# Side-chain replacements in a minibinder against a phospholipid N-methyltransferase

The target was a phospholipid N-methyltransferase from Balneolaceae.

Target sequence: MKNTLTFLKSFATDKDVASITPSSKYCVRKLCEHIDFTTTKTIVEYGGGTGVFTKHFLKQMSPDARLFVFETNDNFYKKLSEIQDERITVFHESVEEIMNLLPEQVVGAVDHVVSGIPFSFFDWEMKIDILGKTQQILRNEGSFLAYQTSGHLKKPLTEVFDNYTTDFCWKNIPPYFIYESVKD

Starting binder sequence: MLSKEERKAQKREYKRQFRAKKAEYRRIIREFRNFDDDEADNYEDLKDKYEEVANELADVATSMIRFYVDNGDFDFDFLEEAYAFFFLQ

The predicted pose of the binder on its target:
Amino acid sequence: MKNTLTFLKSFATDKDVASITPSSKYCVRKLCEHIDFTTTKTIVEYGGGTGVFTKHFLKQMSPDARLFVFETNDNFYKKLSEIQDERITVFHESVEEIMNLLPEQVVGAVDHVVSGIPFSFFDWEMKIDILGKTQQILRNEGSFLAYQTSGHLKKPLTEVFDNYTTDFCWKNIPPYFIYESVKD
Amino acid sequence: MLSKEERKAQKREYKRQFRAKKAEYRRIIREFRNFDDDEADNYEDLKDKYEEVANELADVATSMIRFYVDNGDFDFDFLEEAYAFFFLQ
Repeated sequence: MKNTLTFLKSFATDKDVASITPSSKYCVRKLCEHIDFTTTKTIVEYGGGTGVFTKHFLKQMSPDARLFVFETNDNFYKKLSEIQDERITVFHESVEEIMNLLPEQVVGAVDHVVSGIPFSFFDWEMKIDILGKTQQILRNEGSFLAYQTSGHLKKPLTEVFDNYTTDFCWKNIPPYFIYESVKD
Repeated sequence: MLSKEERKAQKREYKRQFRAKKAEYRRIIREFRNFDDDEADNYEDLKDKYEEVANELADVATSMIRFYVDNGDFDFDFLEEAYAFFFLQ
């Protein structure tokens, strides 16, 4: 599994992913309905991509809020790093390293984690590892929000969070599922 | 370890499965493009069907990519088709 994921990261780097159309603003708005930006202080983003969600969060976040972004792709990382905003920190690292990279005072205090990484490709152990770390960094009543083209998150979310809800962005091409799990 | 002949046969079968599921997936997306809103009579049935087909397509794509890693067969056209579901969302 780790060798397959390493290959995909290398393969993605060799492809021109910079020409990929960003997520639709319908899907971005629908996910953001789950976030109260007037009270949110810390967002963590897994897989910032071309920055569609990233820029939307920065536009709505309060001046004292913080955004931490994890992105492994060199081209996406470079583009995200060009954002001129003091509230964002972009890590050129896998989400697997999140416990080594987030500031200590942020762990257990994150309001929302938002993810566009492809969980359908990960094996069970990898899904549980990422989601377990996600639960650890969230504050009580904080939530994990994920947009996916498949339902492979349902069982892992049940295992780690013991809850999830599903919403569906049928107007997006391709259509996306939005999953939300809340830390008790 | 699979023989050379067995690897060729498995590769053909994965391509067949992937292409069949992709065709079904595309038909469902075309049906969604004809929707005016999510209150259409068949919305819930189509959503359920989309989820089923999307899950199956992702499973086949995952199997295809893992086959490459395990066997060292490198077919960029084959991998590009499978890759789209994992990293171009």

All structures and binding changes described here were predicted by computation, and none was measured.

1. N55Q lengthened Asn55 in the binder's second helix, which hydrogen-bonded to the backbone of target Gly151 and lay against His152. In the presence of N55Q, predicted binding appeared diminished, and the replacement was dropped. The mutant could not be placed reliably on the target. Glutamine's extra methylene may have carried the amide past its backbone partner.

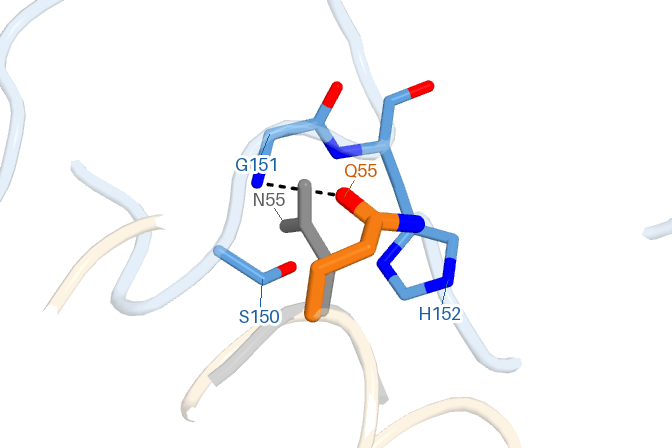
N55Q near target Ser150, Gly151 and His152, with the old side chain in gray, the new one in orange and target residues in blue. Each close-up shows one of several predicted models, with close polar atoms joined by dashes; the text goes by what most predictions agree on, which may be fewer bonds.

2. D37H changed Asp37, a binder loop residue that only grazed target Trp170. The binder with D37H was predicted to underperform the parent sequence and was set aside. No dependable complex emerged, which so faint an original contact did not explain.

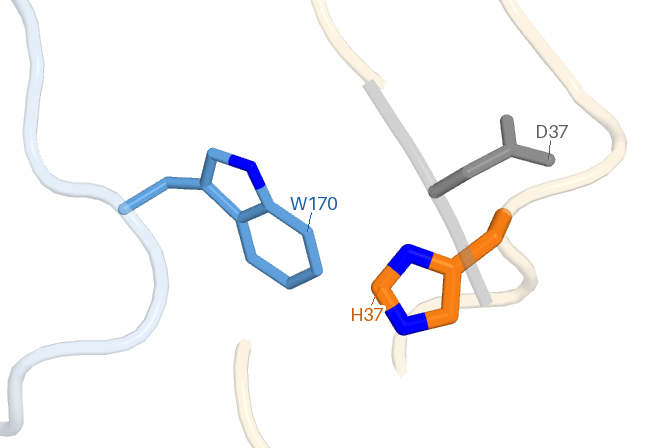
D37H beside target Trp170.

3. T62A+I65L altered the binder's second helix, where Thr62 rested on target Phe121 and Ile65 on Leu8 and Phe121. With both made, binding was expected to be better, and this mutant became the parent sequence. Ala62 and Leu65 kept the same partners, while binder Phe74 and Leu79 left target Phe7 and binder Leu88 left Ile20. Both new residues favor helices more than their β-branched predecessors and may have suited this nonpolar patch, but their contributions could not be separated.

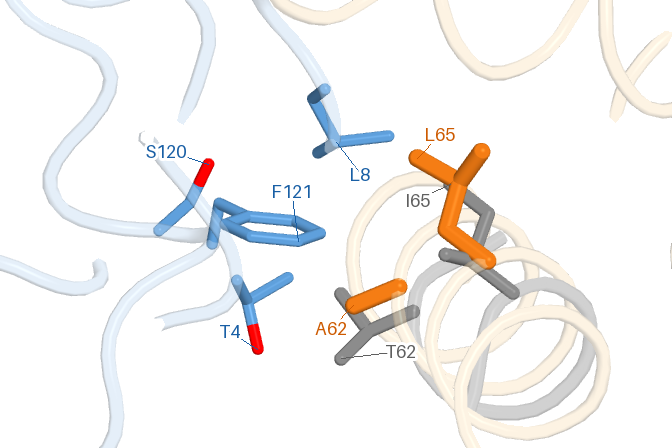
T62A+I65L with target Thr4, Leu8, Ser120 and Phe121.

4. F35M+K47Q replaced the binder's loop residue Phe35, which lay on target Trp170, and its second-helix Lys47, which lay on Phe168. In their presence, computed binding appeared greatly diminished, and the pair was discarded. The model found no convincing arrangement of the complex. Disturbed packing on these aromatic rings was a plausible cause, although this mutant alone could not show which replacement mattered.

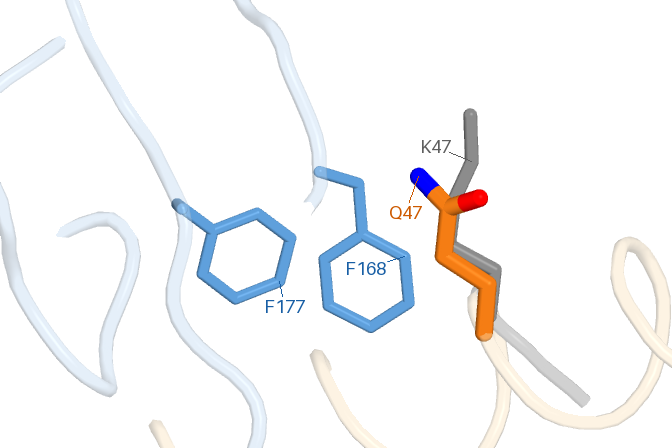
K47Q near target Phe168 and Phe177.

5. E80H+Q89D changed third-helix Glu80, which brushed target Phe11 and Lys15, and the binder's terminal Gln89, which packed against target Tyr176 and made a backbone hydrogen bond with it. This mutant underperformed the parent sequence in the prediction and was not kept. His80 hydrogen-bonded to target Asp16, but Asp89 merely skimmed Ile173 and Pro174. Losing the hold on Tyr176 may have outweighed the new bond.

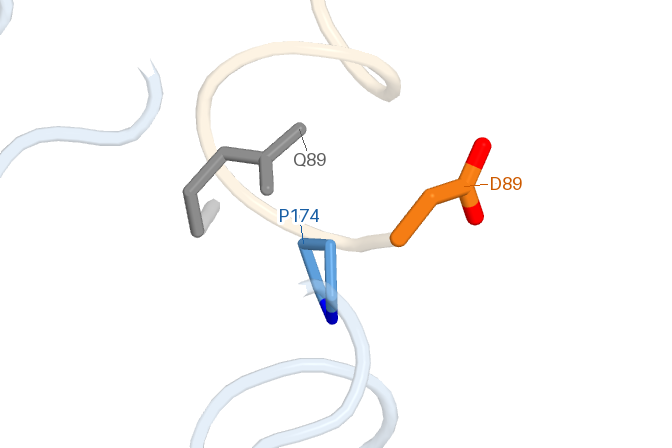
Q89D near target Pro174, with the old binder superimposed on the new pose.

6. N55H+F86R replaced binder Asn55, the partner of target Gly151 and His152, and third-helix Phe86, which sat against target Pro118, Ser120 and Phe121. With these replacements, modelled binding was likely to be far poorer, so the parent sequence stood. No reliable pose was obtained. A bulky ring at the backbone hydrogen bond and a charge in a largely nonpolar site were both possible liabilities.

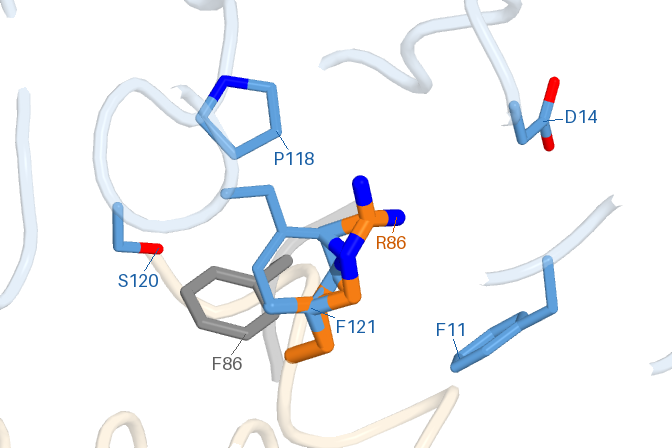
F86R among target Phe11, Asp14, Pro118, Ser120 and Phe121.

7. K47Y put an aromatic ring in place of binder Lys47, which ran along target Phe168. In the presence of K47Y, predicted binding appeared sharply diminished, and the replacement was rejected. The mutant's position on the target was uncertain. Together with the earlier glutamine mutant, this suggested that lysine's long, flexible chain or its positive charge was needed here.

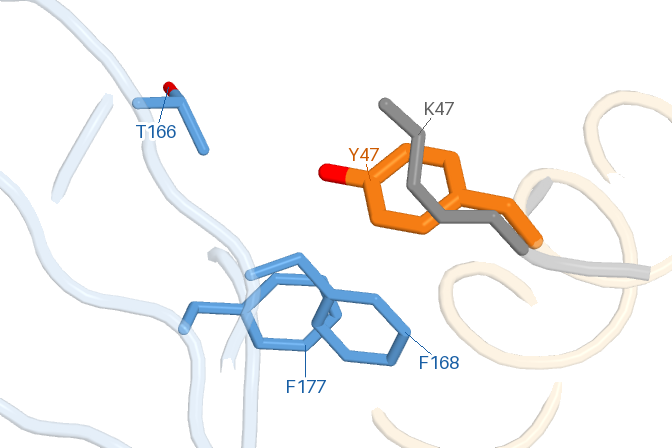
K47Y with target Thr166, Phe168 and Phe177.

8. N55T+R66K altered two residues of the binder's second helix: Asn55, at target Gly151 and His152, and Arg66, in marginal contact with Phe121. The binder with this pair was computed to underperform the parent sequence and was not retained. Thr55 preserved the hydrogen bond to Gly151 and the packing on His152, whereas Lys66 had no lasting partner. The contacts offered little explanation, though every mutant lacking Asn55 had fared worse, hinting that asparagine's particular geometry mattered.

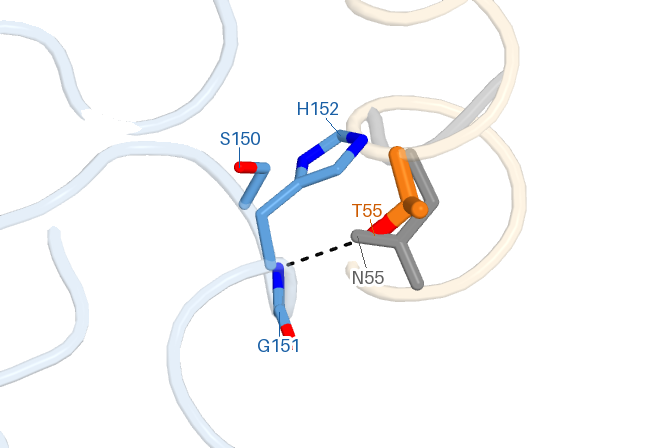
N55T beside target Ser150, Gly151 and His152.

9. Y50H replaced second-helix Tyr50, which nestled against target Phe168, Pro175 and Phe177 and hydrogen-bonded to the Pro175 backbone. Once Y50H was made, binding was expected to be far poorer, and tyrosine was kept. His50 retained the packing partners but lost the hydrogen bond, and binder Tyr43 parted from target Phe168. The shorter side chain probably could not both fill the site and reach the backbone carbonyl.

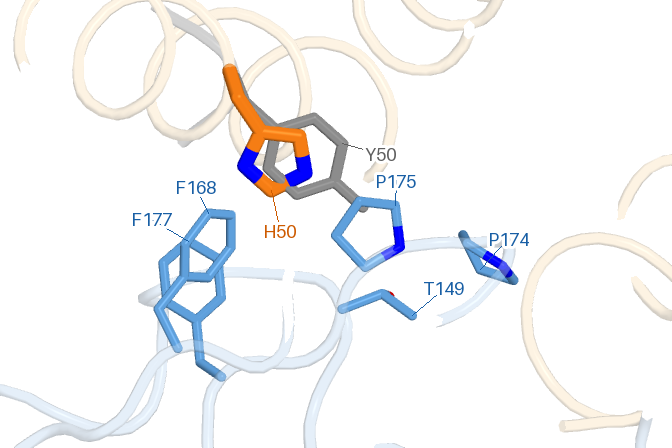
Y50H among target Thr149, Phe168, Pro174, Pro175 and Phe177.

10. F85I changed Phe85 in the binder's third helix, which scarcely reached target Thr149. In the presence of F85I, modelled binding appeared enhanced, and the mutant became the parent sequence. Ile85 itself only brushed Thr149 and Pro174. Elsewhere, binder Ala61 met target Phe121 and binder Leu65 added Thr4 and Phe7, while binder Phe86 left Ser120. The smaller residue may have let the helices settle better, but similar shifts had occurred in poorer mutants, so the cause remained uncertain.

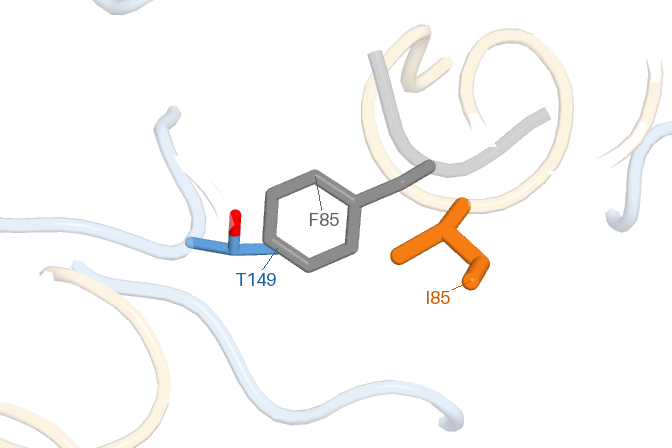
F85I near target Thr149.

11. F35M, this time alone, replaced the binder ring that rested on target Trp170. The binder with F35M was predicted to roughly match the parent sequence and was not carried forward. Met35 still packed on Trp170, so a flexible nonpolar chain seemed sufficient. This pointed to K47Q as the likelier source of the loss in mutant 4, although the parent sequence had since changed.

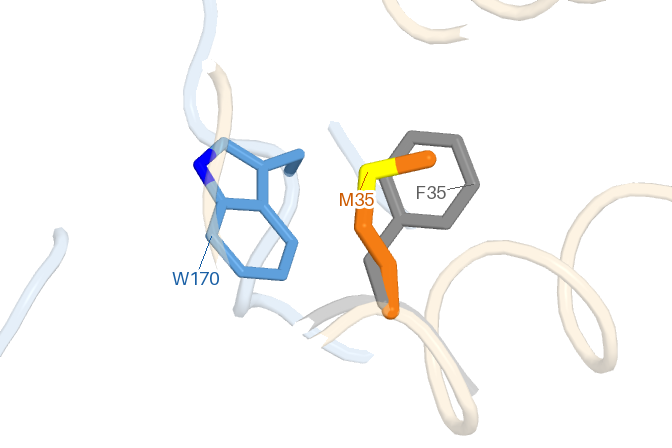
F35M against target Trp170.

12. K4E+Y83M reversed the charge of first-helix Lys4, which had no persistent target contact, and replaced third-helix Tyr83, which touched target Phe11, Ala12, Val17 and Ile20. With both made, predicted binding was better, and the mutant became the parent sequence. Glu4 likewise stayed clear of the target. Met83 lay against target Phe7, Phe11 and Phe121, and binder Phe87 gained contact with Phe11. Pliable methionine may have fitted this aromatic cluster better than tyrosine, though an indirect effect of K4E could not be excluded.

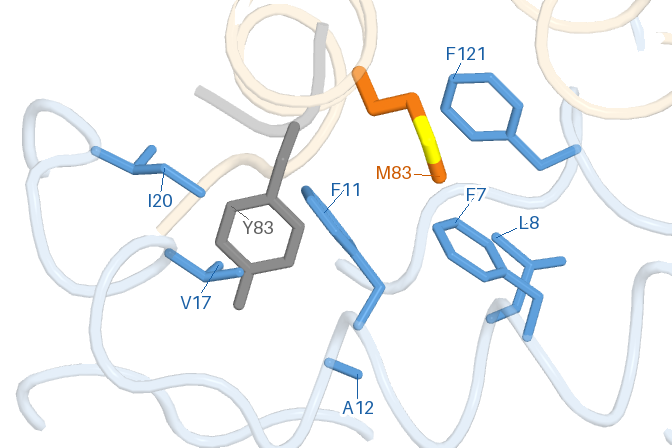
Y83M among target Phe7, Leu8, Phe11, Ala12, Val17, Ile20 and Phe121.

13. F87Y added a hydroxyl to Phe87 in the binder's tail, which was surrounded by target Phe11, Val17, Ile20, Pro118 and Phe121. In the presence of F87Y, computed binding appeared diminished, and phenylalanine stayed. Tyr87 held only Ile20 and Pro118, and binder Leu88 lost target Pro174. The hydrophobic pocket apparently accommodated the polar group poorly.

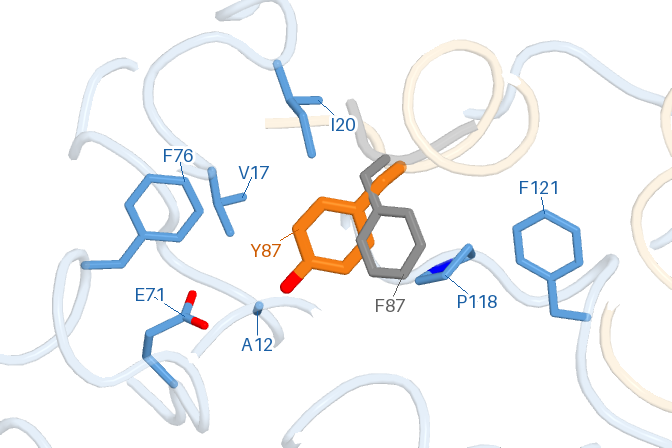
F87Y with target Ala12, Val17, Ile20, Glu71, Phe76, Pro118 and Phe121.

14. F74Y+E80V changed the binder's loop residue Phe74, then without a regular target partner, and Glu80, which now packed on target Phe11. The binder with this pair was predicted to underperform the parent sequence and was dropped. Tyr74 reached target Phe7, and Val80 lay on Ile20. However, binder Tyr43, Lys47 and Tyr68 lost target Phe168, Phe177 and Phe7, respectively. The new packing may have come at the expense of the fit elsewhere.

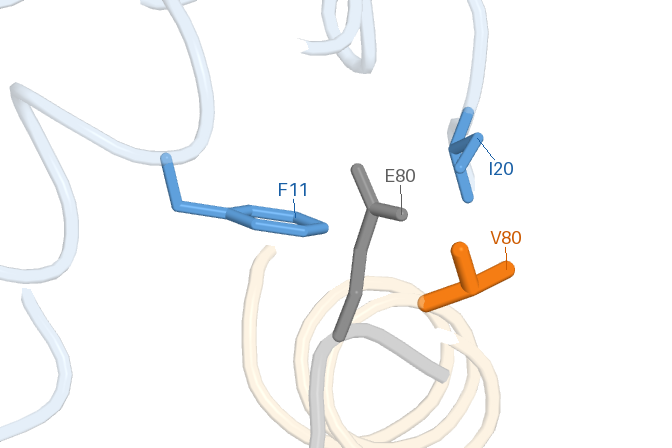
E80V near target Phe11 and Ile20, with the old binder superimposed on the new pose.

15. F87G+Q89K removed the binder's Phe87 ring from its hydrophobic pocket and replaced Gln89, which now lay against target Ile20 and Gly49 and made backbone hydrogen bonds with Ser23. With these replacements, binding was expected to be poorer, and the parent sequence was retained. The binder shifted on the target. Gly87 formed a backbone hydrogen bond with target Thr21, while Lys89 bonded through its backbone to Ala18 and Ser19 and packed on target Thr21 and Phe76. Binder Leu65 lost target Thr4 and Leu8. The new bonds probably could not compensate for the missing ring, although neither replacement was tested alone.

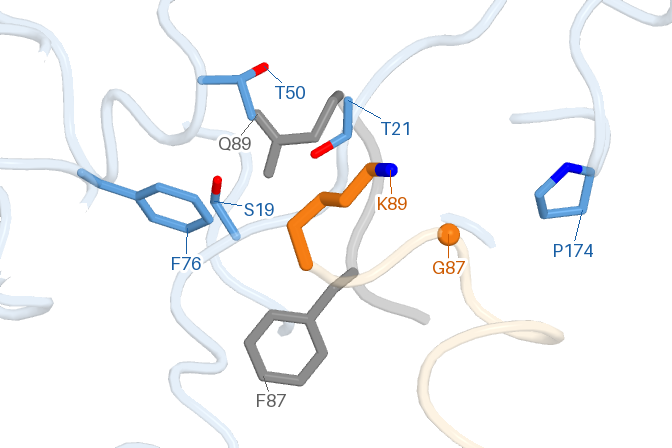
F87G+Q89K with target Ser19, Thr21, Thr50, Phe76 and Pro174, the old binder being superimposed on the new pose.

The best design was mutant 12, carrying K4E+T62A+I65L+Y83M+F85I. It was predicted to bind far better than the starting binder, with a confidently modelled interface.

Final binder sequence: MLSEEERKAQKREYKRQFRAKKAEYRRIIREFRNFDDDEADNYEDLKDKYEEVANELADVAASMLRFYVDNGDFDFDFLEEAMAIFFLQ

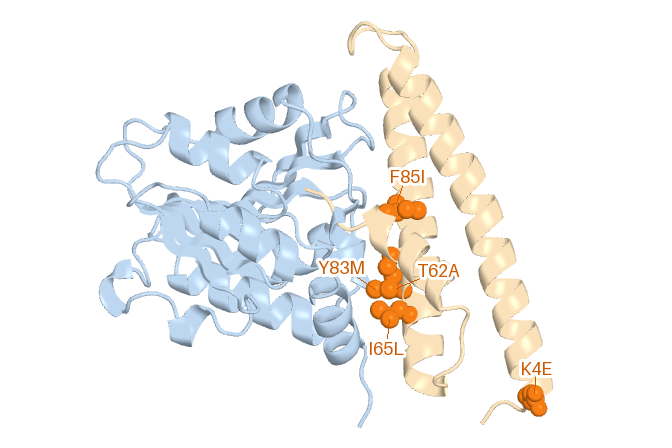
The final complex, with the target in pale blue, the binder in pale orange and the side chains that differ from the start as orange spheres.

The predictions favored a binder that covered two hydrophobic regions of the target. On the region formed by Phe168, Trp170, Pro175 and Phe177, they favored binder Tyr50, with its ring and backbone-reaching hydroxyl, and the long, charged Lys47. Binder Phe32 and Tyr43 added aromatic packing, and position 35 accepted phenylalanine or methionine. On the region around target Phe7, Leu8, Phe11, Ile20 and Phe121, they favored nonpolar side chains: small Ala62, aliphatic Leu65, flexible Met83 and aromatic Phe86 and Phe87, with isoleucine at the peripheral position 85. The evidence for positions 62, 65, 83 and 86 came from paired replacements.

Between these regions, the predictions favored keeping binder Asn55 at the target's Gly151 backbone. The best design also retained two untested polar links, a salt bridge from binder Glu51 to target Lys154 and a hydrogen bond from binder Asp59 to target His152. The changes to avoid, by these predictions, were shortening Tyr50, replacing Lys47, Asn55 or Asp37, making Phe86 or Phe87 polar, and gaining contacts at the edge of the interface at the cost of established packing.